Nanobody design against the Ferrovum molybdopterin synthase sulfur carrier subunit

The target is the molybdopterin synthase sulfur carrier subunit from Ferrovum: MDMKILYFGRFQDIFGRTERIPSRYPNQTVGELLDELRARSPATREALSRPFRVALNQTILVEETVVLRDEDEVALIPPVTGG

The starting binder is a nanobody (VHH) of 125 residues: EVQLLESGGGLVQPGGSLRLSCAASGRTFSIDAMGWFRQAPGKGREFVATISWEDGITYYGDSVKGRFTISRDNSKNTAYLQMNSLRAEDTAVYYCAADDDEDGVLLDEEDADYWGQGTQVTVSS

This is the structural model for those sequences.
């Protein structure tokens, strides 16, 4: 059971463009996935402490409590900076 | 400069459909993404949909998922928003937006570099 994460903007320097994540346990939420990413290092914690948006299967989420499913695609999208 | 011109708004019954167009002109080669926002009376602008100009990747707001489809025609520098199954709560002024920052996804109104003047969509029985 794998999920795919797409990284945009400033996240690409830290995480790369994409990542496949094996499921760790049933009924994992988006919020729990984000917490696992934050736990990897001080750099990932800092990057994910600033504002960003999350999309699940191309829909921008309003809540992190959504449960992830097999084959889900998550996108982490920081605000765009001009210039 | 880039200029954006929306068209296709109007009055429609609940359950109906409309197709909005946004034609870009000027320095259009710099456009990296186009999208739609909407503003209902007394509310702020709400993200509706975005499309990456080069690769066509799309994202949608939760309130319109499954009912609206954004598309593009790069040869005409035009984005389209097909709105199906319209509801009263879709009543708003719809604004086309564009950004010219290469690594961005246009999701927030603060990130848009160019705006259209808006087109009114009214869903009423």
């Amino acid at each position: 059971m794998d999920m795919k994460i797409l990284y945009f903007g400033r996240f690409q320097d830290i995480f790369g463009r994409t990542e496949r994540i094996p499921s760790r346990y049933p009924n994992q939420t988006v919020g729990e996935l984000l917490d696992e990413l934050r736990a990897r290092s001080p750099a990932t914690r800092e990057a994910l402490s600033r504002p960003f948006r999350v999309a699940l299967n191309q829909t921008i989420l309003v809540e992190e409590t959504v449960v992830l499913r097999d084959e889900d695609e998550v996108a982490l999208i920081p605000p765009v900076t001009g210039g | 400069e880039v200029q954006l011109l929306e068209s296709g708004g109007g009055l429609v019954q609940p359950g109906g459909s409309l197709r909005l167009s946004c034609a870009a002109s000027g320095r259009t080669f710099s456009i990296d993404a186009m999208g739609w926002f909407r503003q209902a009376p007394g509310k702020g602008r709400e993200f509706v949909a975005t499309i990456s100009w080069e690769d066509g990747i799309t994202y949608y707001g939760d309130s319109v998922k499954g009912r609206f489809t954004i598309s593009r025609d790069n040869s005409k520098n035009t984005a389209y928003l097909q709105m199906n199954s319209l509801r009263a709560e879709d009543t708003a002024v719809y604004y086309c937006a564009a950004d010219d920052d290469e690594d961005g996804v246009l999701l927030d109104e603060e990130d848009a570099d160019y705006w259209g003047q808006g087109t009114q969509v009214t869903v009423s029985s």

The site centres on a largely hydrophobic surface formed by the target's strand residues Phe8, Ala55, Ala75 and Ile77. Beside it lie the target's Arg53, a loop carrying Gln58, Thr59 and Ile60, and another carrying Val80. All structures and changes in binding described here are computed, and none is measured. Numbering runs sequentially along each chain and follows no antibody scheme.

In the starting binder, CDR2 residue Tyr59 lies across the strand surface, while its neighbours Thr58 and Tyr60 hydrogen bond to the target's Gln58 loop. Framework residues Phe47, Asp62 and Lys65 rest against the same loop. In CDR3, Val105 and Leu107 cover more of the hydrophobic surface, Asp108 forms a salt bridge with target Arg53, and Asp101 and Asp111 meet target Val80. Each round is compared with the parent, meaning the best design so far.

Round 1 makes G104Y in CDR3, and with it the binder is expected to bind more tightly. The glycine only grazes target Val80, whereas the tyrosine lies against target Gly9, Pro79 and Val80. Nearby, binder Asp103 gains a backbone hydrogen bond with target Gly9 and a salt bridge with target Arg17, and binder Asp111 reaches target Pro79. The ring probably fills space between two target loops, and replacing a flexible glycine may also steady CDR3. G104Y is carried forward.

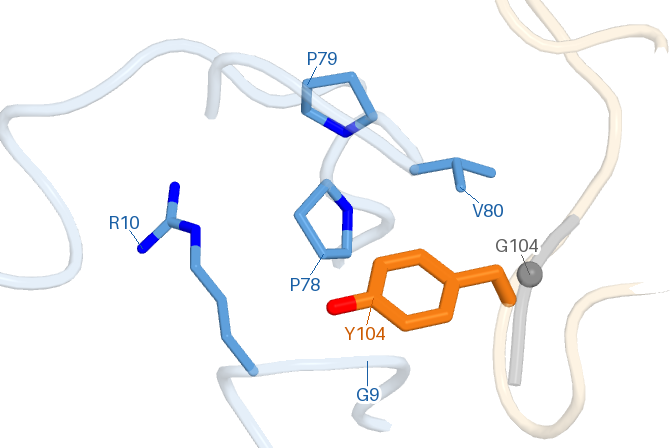
G104Y is shown with the old side chain in gray, the new one in orange, and target Gly9, Arg10, Pro78, Pro79 and Val80 in blue. Only one of the repeated predictions is pictured each time, with dashes for its possible hydrogen bonds; the text counts only contacts that most of the models share.

Round 2 tries V105P in CDR3, which is predicted to bind worse than the parent. Proline touches target Phe8 and Ile77 just as valine does. The differences lie elsewhere: binder Tyr104 picks up target Pro78, and binder Asp103 loses its salt bridge with target Arg17. Proline restricts the backbone and may shift the neighbouring residues, though the cost may depend on the rest of the loop. Valine stays.

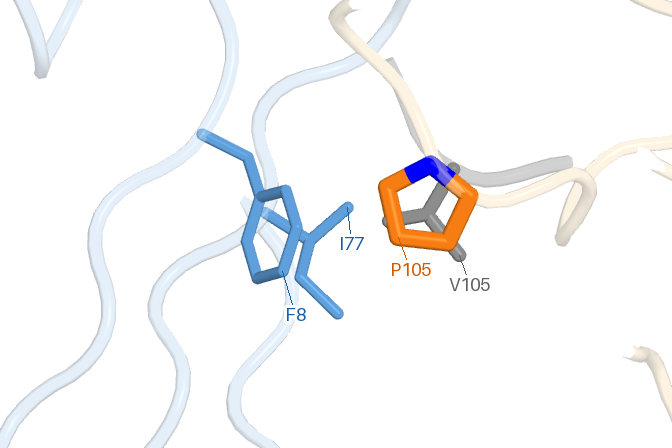
V105P is shown beside target Phe8 and Ile77.

Round 3 introduces I57F in CDR2, and binding is expected to fall sharply relative to the parent. The isoleucine has no consistent contact with the target, and the phenylalanine variant cannot be placed on the target with confidence. A rigid aromatic ring may crowd the edge of the interface or disturb CDR2, but no reliable contacts are available to confirm either idea. The mutation is dropped.

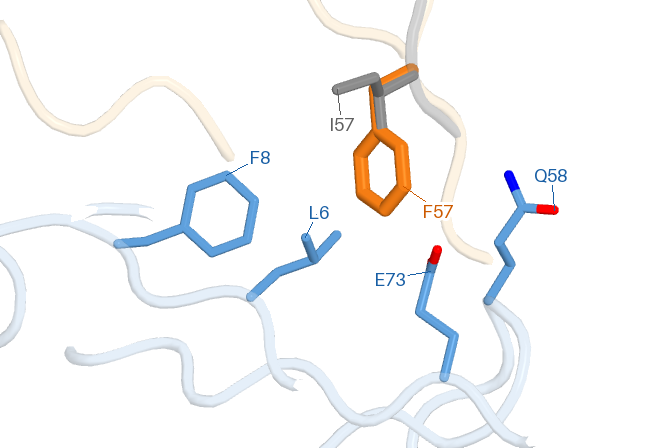
I57F is laid onto the parent's pose, near target Leu6, Phe8, Gln58 and Glu73.

Round 4 tests L107V in CDR3, which in silico should raise affinity for the target. Leucine contacts target Arg53, Ile60 and Ile77. The shorter valine keeps Arg53 and Ile60 but gives up Ile77, and binder Tyr59 loses touch with target Ile60. Since contacts are only lost, they do not explain the gain, although a compact, beta-branched side chain may sit here with less strain. L107V joins G104Y in the parent.

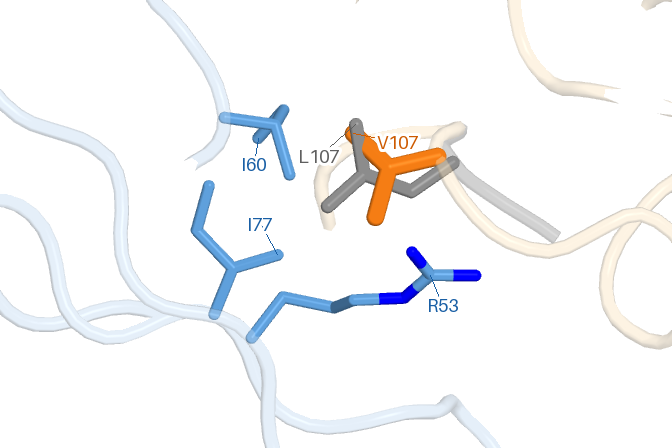
L107V is shown with target Arg53, Ile60 and Ile77.

Round 5 evaluates W53L/D101Q, and the result is modelled as a tighter binder than the parent. Binder position 53, in CDR2, makes no lasting target contact as either tryptophan or leucine. In CDR3, Gln101 rests on target Val80 as the aspartate did. Removing a charge from a very acidic loop might help, as might removing a bulky ring from CDR2, but the contacts show no cause and neither mutation is tested alone. Both are carried forward.

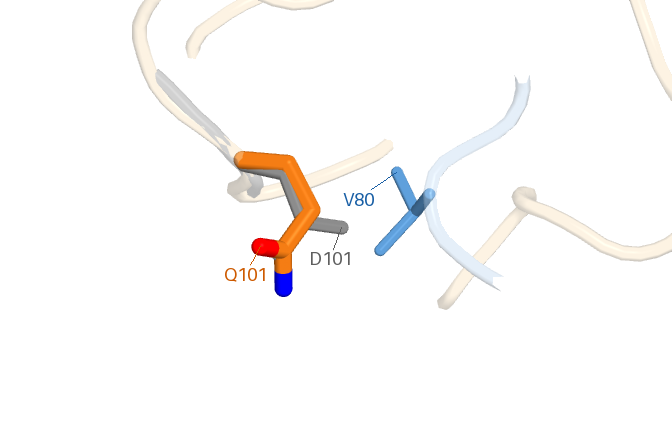
D101Q is shown next to target Val80.

Round 6 makes I57L in CDR2, and the model leaves the interface about as strong as before. In this parent the isoleucine brushes target Gln58, while leucine reaches target Phe8. That hydrophobic contact brings no clear benefit. Taken with I57F, the result suggests that the position accepts an aliphatic side chain of similar size more readily than a ring. The parent keeps Ile57.

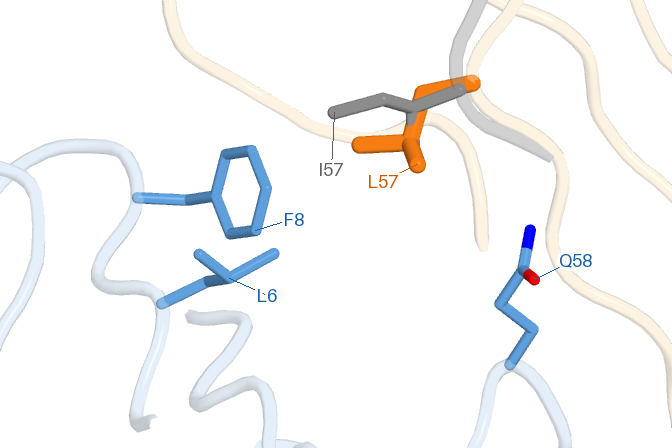
I57L is shown with target Leu6, Phe8 and Gln58.

With Q101M in round 7, the binder is expected to bind about as tightly as the parent. Glutamine and methionine both lean on target Val80 from this CDR3 position. They are similar in length, and making the side chain more hydrophobic appears to add little to the contact. Gln101 is retained.

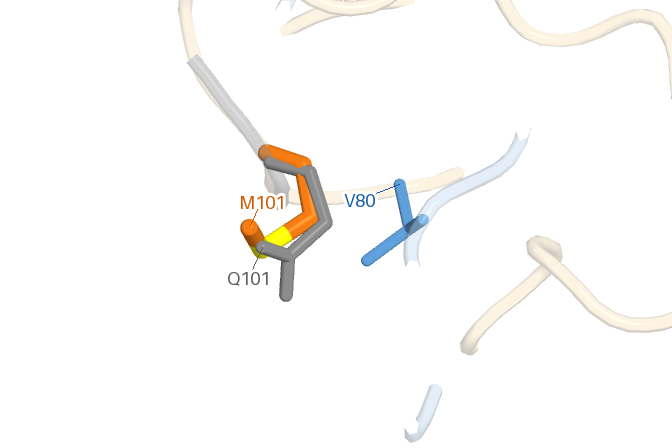
Q101M is shown beside target Val80.

Round 8 tries D103N in CDR3, and against the parent it is predicted to bind worse. The aspartate shares a backbone hydrogen bond with target Gly9, touches target Gln12 and pairs with target Arg17. Asparagine gives these up and contacts target Val80 instead. Binder Tyr104 also loses its packing against target Gly9 and Pro79, along with a hydrogen bond it makes in the parent to the backbone of target Arg10, while binder Asp108 adds packing against target Arg53. The two side chains are nearly the same shape, so the negative charge probably helps position this stretch of CDR3. Asp103 stays.

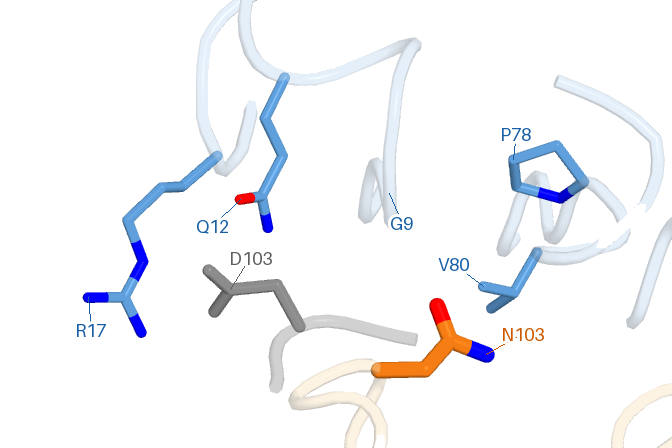
D103N is shown among target Gly9, Gln12, Arg17, Pro78 and Val80.

Round 9 introduces D108V in CDR3, and binding is expected to stay roughly level with the parent. The salt bridge with target Arg53 disappears, and valine makes only glancing contact with target Arg53 and Pro79. Binder Val107 meanwhile gains target Ile77. Either that packing compensates or the salt bridge is worth little, as is common for ion pairs exposed to water. The parent is unchanged.

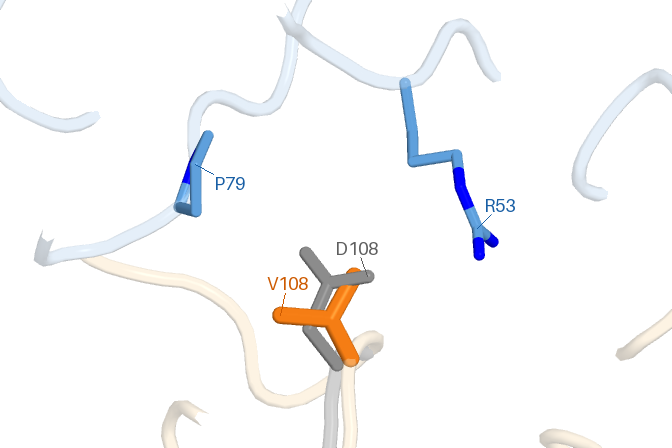
D108V is shown with target Arg53 and Pro79.

Round 10 applies V105P to the current parent, where in silico it should leave affinity about the same. Proline again preserves the contacts with target Phe8 and Ile77. Binder Asp103 again loses its salt bridge with target Arg17, and now its contact with target Gln12 too. However, binder Val107 gains target Ile77, and binder Asp108 adds packing against target Arg53. These gains may offset the losses, and the contrast with round 2 suggests that a mutation's effect depends on the sequence around it. Proline is not adopted.

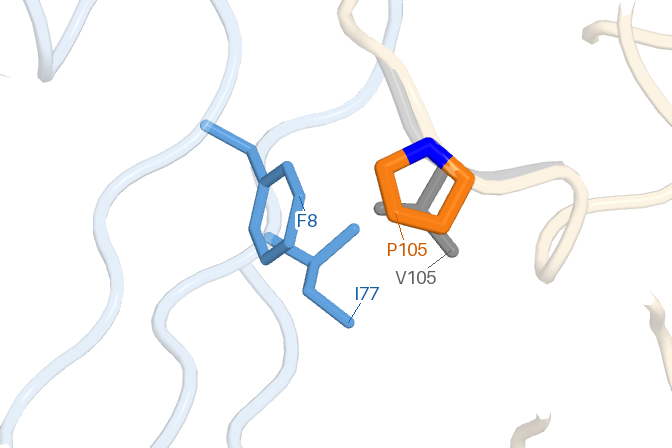
V105P is shown against target Phe8 and Ile77.

Round 11 evaluates V107E in CDR3, giving what is predicted to be a far looser binder than the parent. Glutamate keeps valine's contacts with target Arg53 and Ile60 and even reaches target Ile77. However, binder Asp108 loses its salt bridge with target Arg53, and binder Tyr104 loses its hydrogen bond to the backbone of target Arg10. D108V removes the same salt bridge without clear cost, so the likelier cause is the penalty for pressing a carboxylate against two isoleucines, even with an arginine close by. Val107 stays.

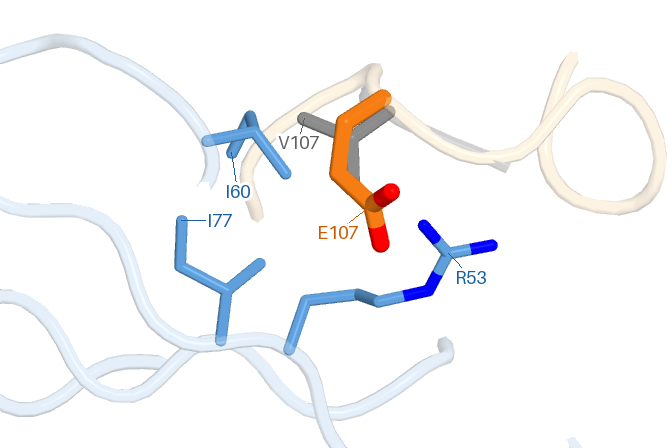
V107E is shown with target Arg53, Ile60 and Ile77.

Round 12 combines Y59W/V105F, which the model says greatly weakens the interface. In the parent, Tyr59 of CDR2 covers target Phe8, Ala55, Gln58, Ala75 and Ile77, and Val105 of CDR3 meets the same Phe8 and Ile77. The variant has no dependable binding arrangement. Enlarging two side chains that converge on one patch may overfill it, though the loss cannot be assigned to either alone. Neither is kept.

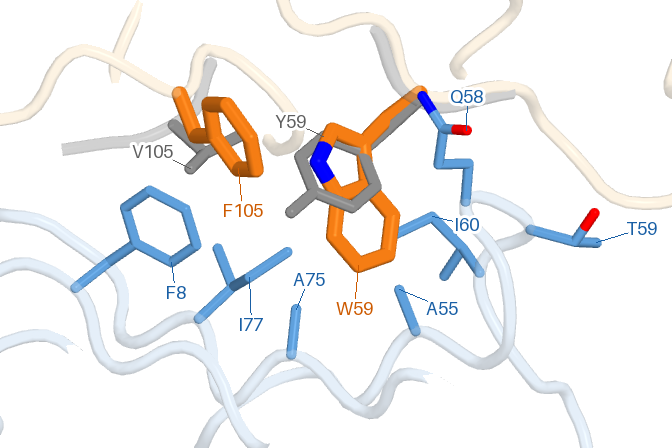
Y59W/V105F is laid onto the parent's pose, with target Phe8, Ala55, Gln58, Thr59, Ile60, Ala75 and Ile77.

With D111N in round 13, the binder is expected to bind much less tightly. This CDR3 aspartate sits against target Pro79 and Val80 and hydrogen bonds to the Val80 backbone. Asparagine keeps both interactions with Val80 and loses Pro79, while binder Asp108 adds packing against target Arg53. Such modest changes do not account for so large a drop. A carboxylate may be the stronger partner for the target's backbone, or may help hold CDR3 in shape. Asp111 is retained.

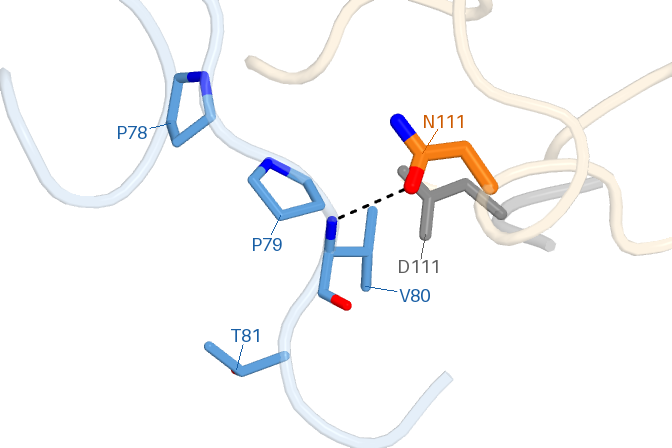
D111N is shown beside target Pro78, Pro79, Val80 and Thr81.

Round 14 tries Y59R in CDR2, which is computed to bind far worse than the parent. The tyrosine spans target Phe8, Ala55, Gln58, Ala75 and Ile77, whereas the arginine variant yields no trustworthy placement from which to read contacts. A flexible, charged side chain is probably a poor substitute for an aromatic ring on this mostly nonpolar surface. Tyr59 stays.

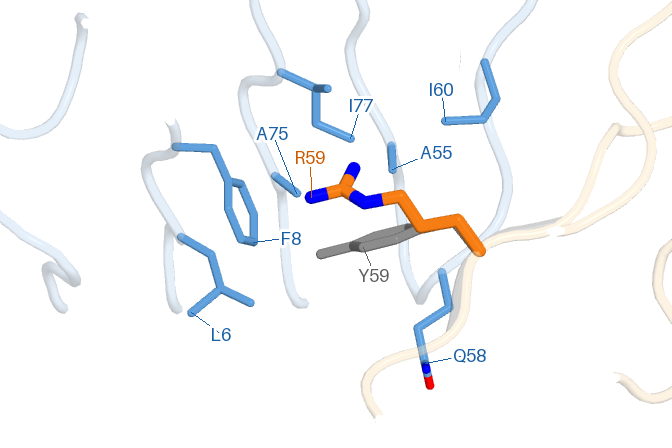
Y59R is laid onto the parent's pose, with target Leu6, Phe8, Ala55, Gln58, Ile60, Ala75 and Ile77.

Round 15 introduces Q101W in CDR3, and binding is expected to remain about level with the parent. Despite its size, tryptophan contacts only target Val80, as glutamine does. Glutamine, methionine and tryptophan all fare alike, which suggests a rim position with room to spare and little more to grip. The parent keeps Gln101.

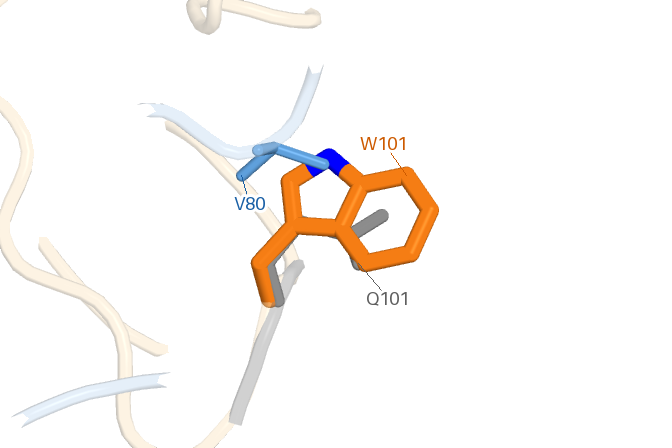
Q101W is shown next to target Val80.

Round 16 tests V105L/V107G in CDR3, which in silico should lower affinity steeply. The parent's Val105 contacts target Phe8 and Ile77, and its Val107 contacts target Arg53 and Ile60. The variant's position on the target is too uncertain to interpret. Glycine removes a packing side chain and may loosen the loop, while leucine may crowd the strand surface, but their effects cannot be separated. Both are discarded.

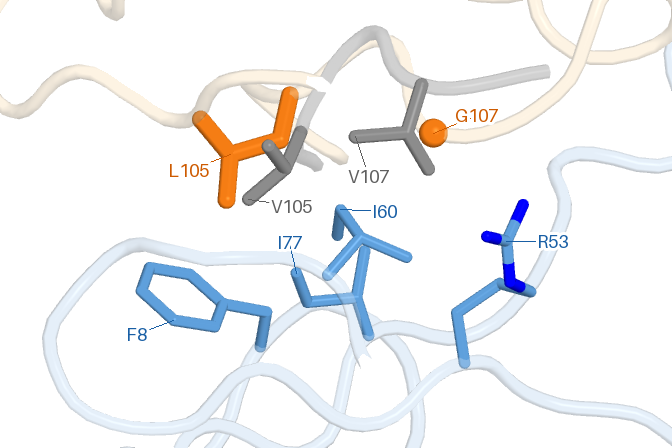
V105L/V107G is shown with target Phe8, Arg53, Ile60 and Ile77.

The best design overall carries W53L/D101Q/G104Y/L107V. It is predicted to bind far better than the starting nanobody, and its interface is modelled with confidence.

Its sequence is: EVQLLESGGGLVQPGGSLRLSCAASGRTFSIDAMGWFRQAPGKGREFVATISLEDGITYYGDSVKGRFTISRDNSKNTAYLQMNSLRAEDTAVYYCAADDQEDYVLVDEEDADYWGQGTQVTVSS

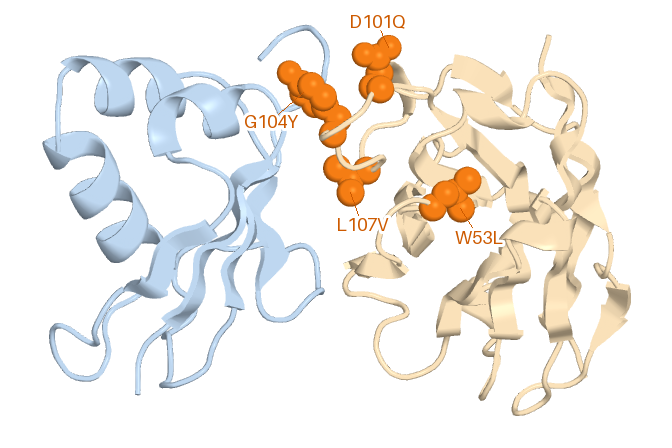
The final complex is shown with the target in pale blue, the binder in pale orange, and the side chains that differ from the start as orange spheres.

The predictions favor a binder that covers the target's hydrophobic surface around Phe8, Ile60 and Ile77 with closely fitted side chains: tyrosine at binder position 59 and compact nonpolar residues, here valines, at 105 and 107. Binder Thr58 and Tyr60 hydrogen bond to the adjoining target loop in both the starting and final models, though no mutation tests them. Toward the target's Gly9 and Val80 loops, the predictions favor tyrosine over glycine at binder position 104, with aspartates at 103, facing target Arg17, and at 111, facing the backbone of target Val80.

There is more freedom at binder position 101, which accepts varied uncharged side chains, at 108, where valine can replace the salt-bridging aspartate, and at 57, which takes leucine or isoleucine. Proline at 105 is neutral at best. The predictions argue against arginine at 59 or glutamate at 107, both of which bring charge to the hydrophobic surface, and against asparagine at 103 or 111. They also disfavor phenylalanine at 57, larger aromatics at 59 and 105 together, and leucine at 105 combined with glycine at 107.